Antibody Fv variants against an AIG2-like gamma-glutamyl cyclotransferase

The target is an AIG2-like gamma-glutamyl cyclotransferase from Alphaproteobacteria: MTSGSAGDKPERVWGFYYGGLINPKVMQQLGMAPAAQDVAMLPGYELQISPLMNLVRNDRQAAYGLLLLLTHDEIAHVYGQLKAKYYPYPVLARDREGRERAALCYLLPKLEPGQAEAQYVTNLLEPATALGFPGWYLDRIRSFLPR

The starting Fv, numbered sequentially along each chain, is: VH: QVQLVQSGAEVKKPGASVKVSCKASGYTFTSYEMSWVRQAPGQGLEWMGVIFNPDLTLYAQKLQGRVTMTTDTSTSTAYMELRSLRSDDTAVYYCARAGETVADVWGQGTTVTVSS VL: DIQMTQSPSSLSASVGDRVTITCRASEDISDDLSWYQQKPGKAPKLLIYAADNLHTGVPSRFSGSGSGTDFTLTISSLQPEDFATYYCQQNYVGNTFGQGTKLEIK

The two are predicted to dock like this:
Amino acid sequence: MTSGSAGDKPERVWGFYYGGLINPKVMQQLGMAPAAQDVAMLPGYELQISPLMNLVRNDRQAAYGLLLLLTHDEIAHVYGQLKAKYYPYPVLARDREGRERAALCYLLPKLEPGQAEAQYVTNLLEPATALGFPGWYLDRIRSFLPR
Amino acid sequence: QVQLVQSGAEVKKPGASVKVSCKASGYTFTSYEMSWVRQAPGQGLEWMGVIFNPDLTLYAQKLQGRVTMTTDTSTSTAYMELRSLRSDDTAVYYCARAGETVADVWGQGTTVTVSS
Amino acid sequence: DIQMTQSPSSLSASVGDRVTITCRASEDISDDLSWYQQKPGKAPKLLIYAADNLHTGVPSRFSGSGSGTDFTLTISSLQPEDFATYYCQQNYVGNTFGQGTKLEIK
């Protein structure tokens, strides 16, 4: 008589996601099934889109995003589909209840100057609004639209 | 009026590459996704991929490694390049404007014939 | 991959008939299903999105229904211009098409 196997559960890792994965349709199309998620902010980082999404250190700023609990295979699939190579950095994100959570945040180590594509910016605004990100942050996102 | 106009028919030999263009007009190019779909003679529609944004394109697994889809927002043009062509790549290739991956406007199609 | 199976593969019907075409997904796709019409030598046209939403300009004789795995396209009173092949497409993961249903008018 045997009940279940303790060795079959995939390990999952908290990540802080600030770009395309905050859009539920993109997450769905990639086949992502996060075991848990929460809206969060990351103090000490500032959103940049030049031309790709990134965060840079800025002690006077914060970034907003989603904490997602994903398997290593799901994470590898997402970042394997991107043209740019992002790298994981440990961060301490804060959920809506003020609770801090250690997470991996994928960043570009070198910034290339460039103008954000309008589609990239507009595709971020709708889910960011739906997630209730603050108005000043939505204005920050909007500021990357080409003139 | 919304329009997608594709480049003309191509005849290629096995092993070559083909690049099909799709010029969009009548809408804000960057507000929609672009999908590519092909149809072999007498066969059904086969989804090839979708361009979500400058960093993310999803390809059908069957085509992964042989196809590249790009856009040029300054000219409102999408491109699909298929490499290492085989005879079973003979098809009509369509671009389609998509919203949340639903294709609501289609190009006229580009016939690509691969023959030895 | 999510597989889409259409039934029937072909059918013949007369002008004025009620026609029903079905599409089954290999797994739950919620309501993320679209229907397309394609006439010979022409690009497909969108008919229905999100299972039951009629696309702009599509005649009201077309309707869609279903959710989960089983979906239906209905033409309430067949017209001569409805001779075409009909495809379903799941828009949940991947975006696979069904194999098509050829509708011939008697």

All structures and binding effects below are computed predictions, not measurements.

1. As a result of heavy-chain D55S and light-chain D32L and V93L, much predicted affinity is lost. The variant cannot be placed reliably. Originally, heavy-chain D55 hydrogen-bonds to the backbone of target K83 and A84, and light-chain D32 pairs with target K25. Serine may be too short for the first role, and leucine lacks the charge for the second.

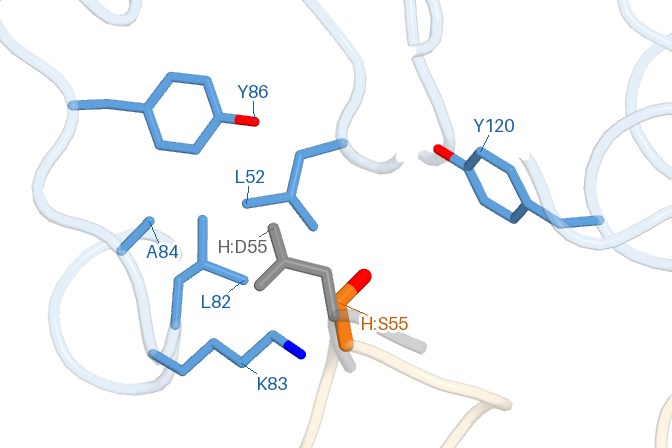
Heavy-chain D55S near target L52, L82, K83, A84 and Y120, with the old side chain gray, the new one orange and target residues blue. Only one of the repeated predictions is pictured each time, with dashes for its possible hydrogen bonds; some don't hold up in repeat predictions, and the text doesn't count them.

2. Combining heavy-chain T30M and F52L with light-chain N91T and V93L badly hurts predicted binding. No dependable pose emerges. Losing the heavy-chain F52 ring, which rests on target V26 and Q29, is one possible cause. The starting design remains the running best.

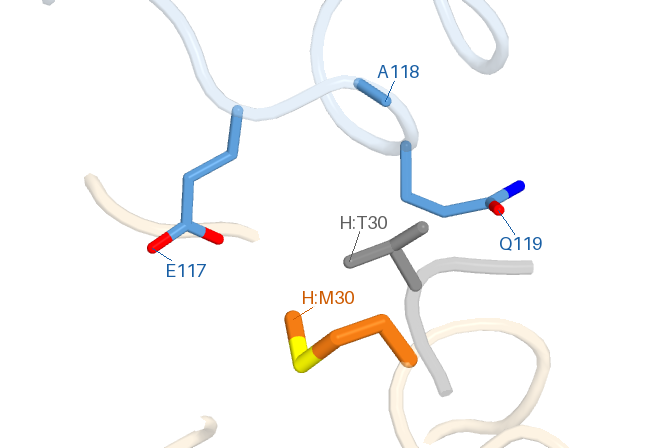
Heavy-chain T30M beside target E117, A118 and Q119.

3. According to the model, heavy-chain F29Y, N53D, D55N and E100D together increase binding. N55 keeps the aspartate's contacts and adds a backbone-to-backbone hydrogen bond with target K83, while D53 reaches target Q119 as well as Y120. The shorter D100 still touches target K25 but no longer sits close to target E126, probably easing charge repulsion. Y29 makes no lasting contact. All four swaps carry forward.

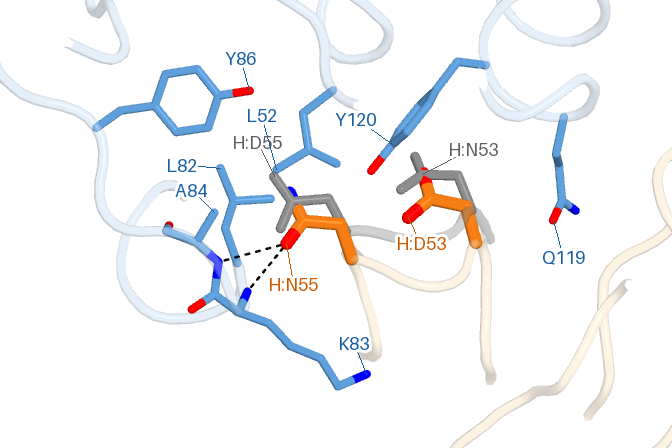
Heavy-chain D55N and N53D with target L52, L82, K83, A84, Q119 and Y120.

4. With heavy-chain F52W, G99K and T101G, predicted affinity is gained. The larger W52 ring extends from target V26 and Q29 to L30, and K99 forms a salt bridge with target E126, which G99 could not. These additions seem to outweigh the loss of several hydrogen bonds to target Q29, including that of T101. This variant becomes the running best.

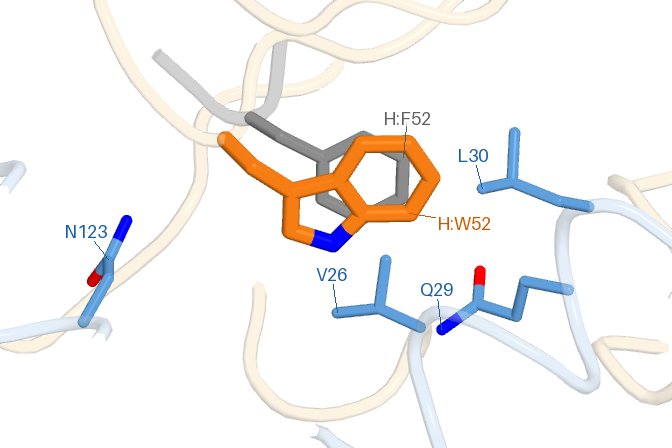
Heavy-chain F52W with target V26, Q29, L30 and N123.

5. The heavy-chain T30F, N55V and L58Q swaps greatly hurt modelled binding. V55 still fits against target L52, L82 and Y120, but the hydrogen bonds to target K83 and A84 vanish, suggesting that this site needs a polar group. F30 loses touch with target T122, and a new bond from Q58 to the target Q29 backbone does not compensate.

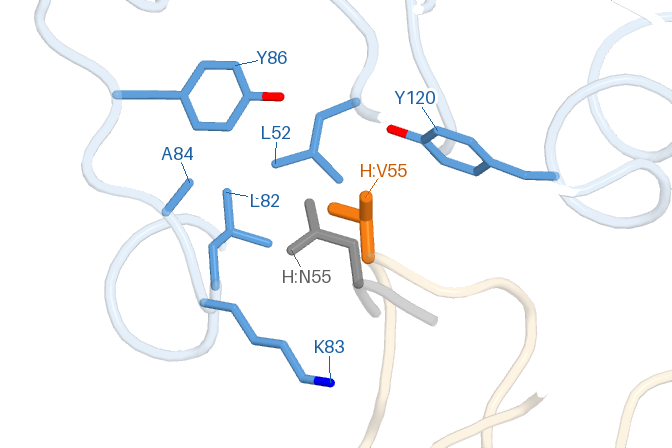
Heavy-chain N55V with target L52, L82, K83, A84 and Y120.

6. In the model, heavy-chain Y29F, W52F, N55D and D100N sharply decrease binding. F52 retains target Q29 but lets go of V26 and L30. D55 preserves the bonds to target K83 and A84 yet loses Y120, and neutral N100 only grazes target K25. Thinner packing may explain the decline.

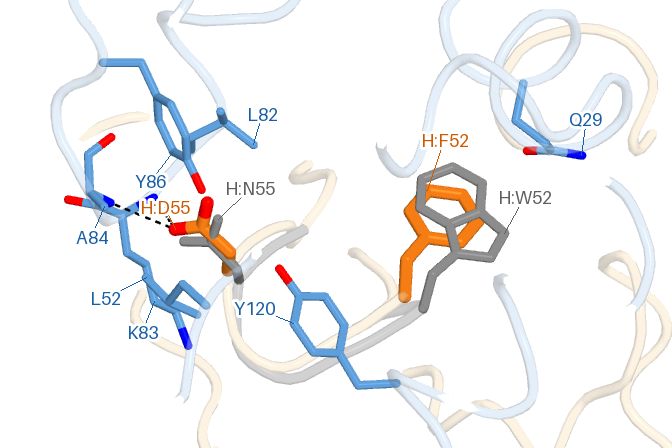
Heavy-chain N55D and W52F with target Q29, L82, K83, A84 and Y120.

7. Following heavy-chain I51S and L58M, predicted affinity falls steeply. M58 meets target L30 just as leucine did, and I51 had hardly touched the target, so the contacts explain little. Isoleucine may support the CDR-H2 loop from within.

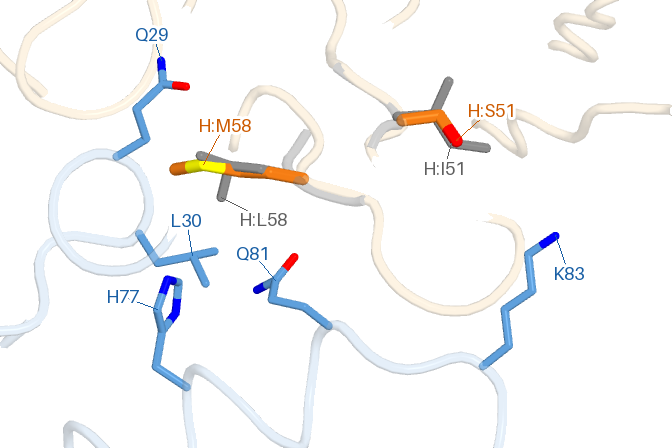
Heavy-chain L58M and I51S near target Q29, L30, Q81 and K83.

8. Heavy-chain T57L, L58I and D100E with light-chain V93S are predicted to hurt binding severely. L57 gains packing on target K83, I58 on target Q29, and E100 forms a salt bridge with target K25. However, heavy-chain W52 loses target L30 and light-chain S93 loosens from target G31. The new contacts may come at the expense of the overall fit.

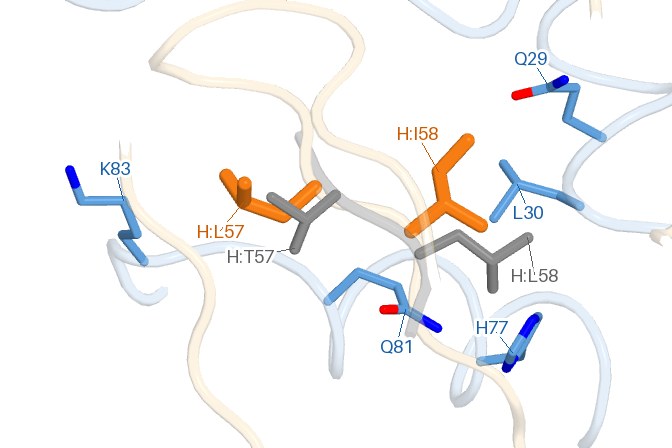
Heavy-chain L58I and T57L near target Q29, L30, Q81 and K83.

9. The model indicates that heavy-chain N55I and D100Y greatly decrease binding. Its placement of the variant is unreliable. Isoleucine lacks the amide with which N55 binds the target backbone, and tyrosine removes a negative charge beside target K25; either could matter.

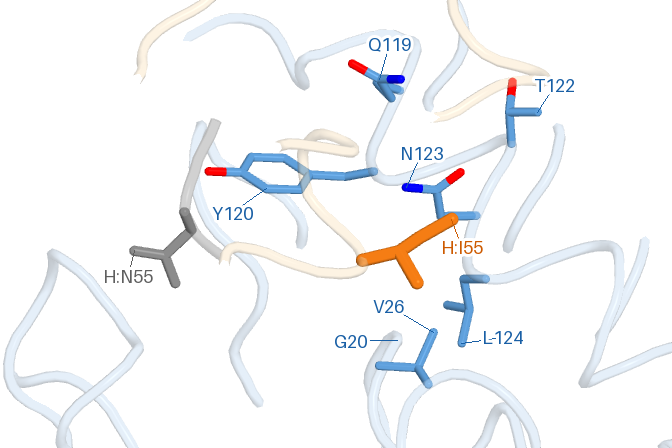
Heavy-chain N55I, laid onto the earlier design's pose, with target V26, Q119, Y120 and N123.

10. After heavy-chain W52I, D53N and N55D, much of the computed affinity is lost. I52 barely reaches the surface that tryptophan covered, N53 loses target Q119, and D55 again loses target Y120. The salt bridge from heavy-chain K99 to target E126 also disappears. As in step 6, the result is consistent with a preference for a large ring at position 52.

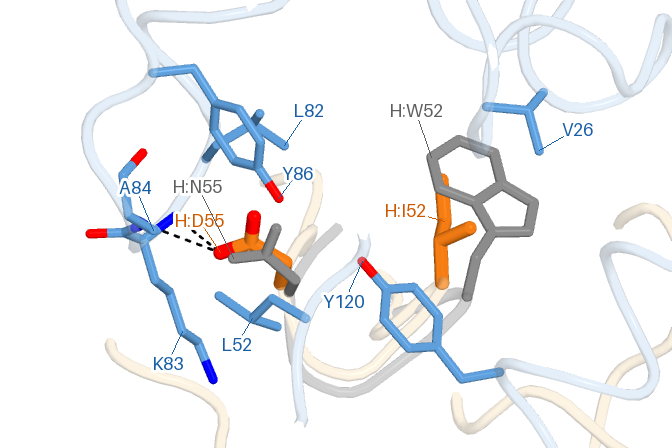
Heavy-chain N55D and W52I with target V26, L82, K83, A84 and Y120.

11. The heavy-chain L56P, L58I and Y59Q combination strongly hurts predicted binding. The pose is too uncertain to read. Before the swaps, L56 lies against target L21, Q81 and L82; proline could sacrifice that packing and distort CDR-H2.

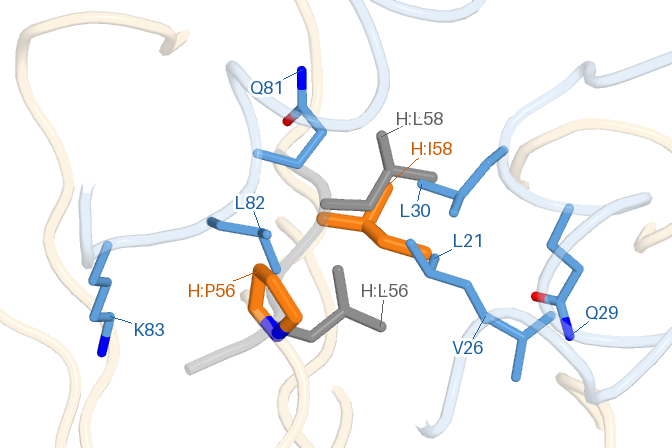
Heavy-chain L56P and L58I, laid onto the earlier design's pose, with target L21, L30, Q81 and L82.

12. According to the model, heavy-chain Y32I and G101D with light-chain Y92G decrease binding by a wide margin. Light-chain G92 keeps its backbone bond to target Q28 but has no ring to lay against it, and heavy-chain T30 loses target A118 and Q119. Packing by D101 and restored light-chain hydrogen bonds, all at target Q29, do not offset this. The step 4 design is still the running best.

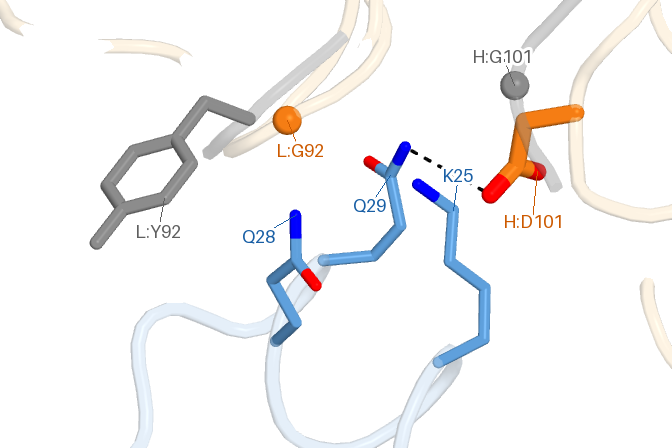
Light-chain Y92G and heavy-chain G101D with target K25, Q28 and Q29.

13. With heavy-chain E33L, P54I and D100Y and light-chain V93L, the expected affinity drops heavily. No trustworthy pose is found. Heavy-chain P54 normally rests on target E117 and Y120 and may shape its loop, but the cause cannot be isolated.

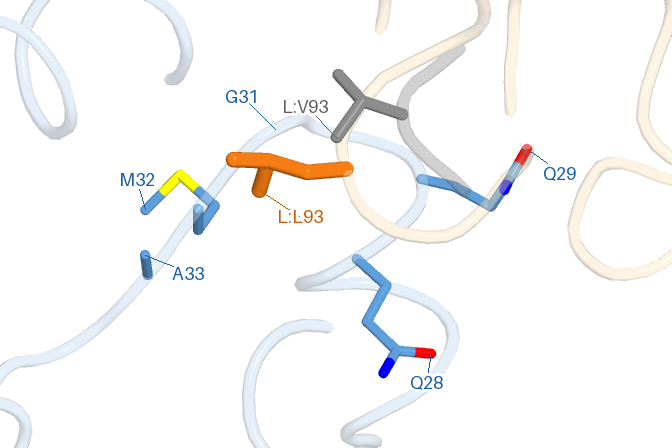
Light-chain V93L near target Q28, Q29 and G31.

14. Heavy-chain Y32H with light-chain Y92H helps predicted binding. Light-chain H92 keeps tyrosine's packing and backbone bond to target Q28 and adds a side-chain hydrogen bond, although light-chain D32 loses its own. Heavy-chain H32 gives up a backbone bond to target Q119, while heavy-chain T30 gains one. A compact polar ring plausibly suits the glutamine at target 28. Both swaps enter the running best.

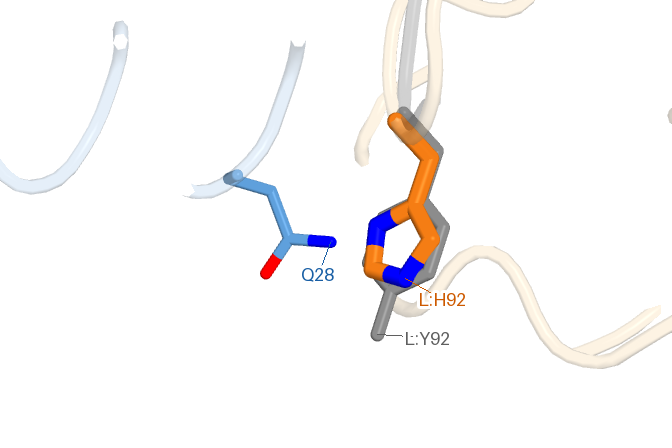
Light-chain Y92H beside target Q28.

15. In the model, heavy-chain S31Q, N55D and L58K with light-chain D32V markedly decrease binding. The variant has no credible pose. Lysine brings a charge to where L58 meets the hydrophobic target L30, a possible mismatch, and position 55 again loses its amide.

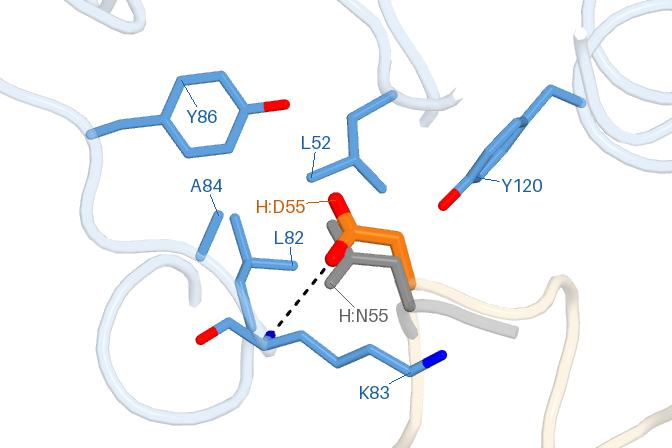
Heavy-chain N55D with target L52, L82, K83, A84 and Y120.

The best design overall is that of step 14, which also carries the swaps of steps 3 and 4. It is predicted to bind far better than the start, with a confidently modelled interface: VH: QVQLVQSGAEVKKPGASVKVSCKASGYTYTSHEMSWVRQAPGQGLEWMGVIWDPNLTLYAQKLQGRVTMTTDTSTSTAYMELRSLRSDDTAVYYCARAKDGVADVWGQGTTVTVSS VL: DIQMTQSPSSLSASVGDRVTITCRASEDISDDLSWYQQKPGKAPKLLIYAADNLHTGVPSRFSGSGSGTDFTLTISSLQPEDFATYYCQQNHVGNTFGQGTKLEIK

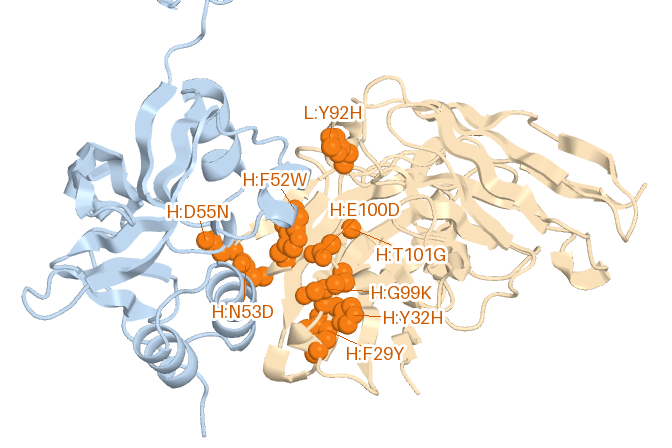
The final complex, with the target pale blue, the binder pale orange and side chains that differ from the start as orange spheres.

The predictions favor an interface centered on CDR-H2, though no swap was tested alone. On the heavy chain, they favor a large aromatic at 52 for target V26, Q29 and L30, and a hydrogen-bonding residue at 55, preferably asparagine, for the backbone of target K83 and A84. Around these, D53 and P54 cover target Q119 and Y120, leucines at 56 and 58 meet target L82 and L30, and the small, polar T30 engages target Q119 and T122.

Heavy-chain charges appear best matched to their neighbors: lysine at 99 for target E126, and a short acid at 100 for target K25. On the light chain, the predictions favor a polar ring at 92 against target Q28 and valine at 93 against target G31. They argue against smaller side chains at heavy-chain 52, aliphatic ones at heavy-chain 55, loss of the charge at heavy-chain 100, and swaps that may disturb the shape of CDR-H2.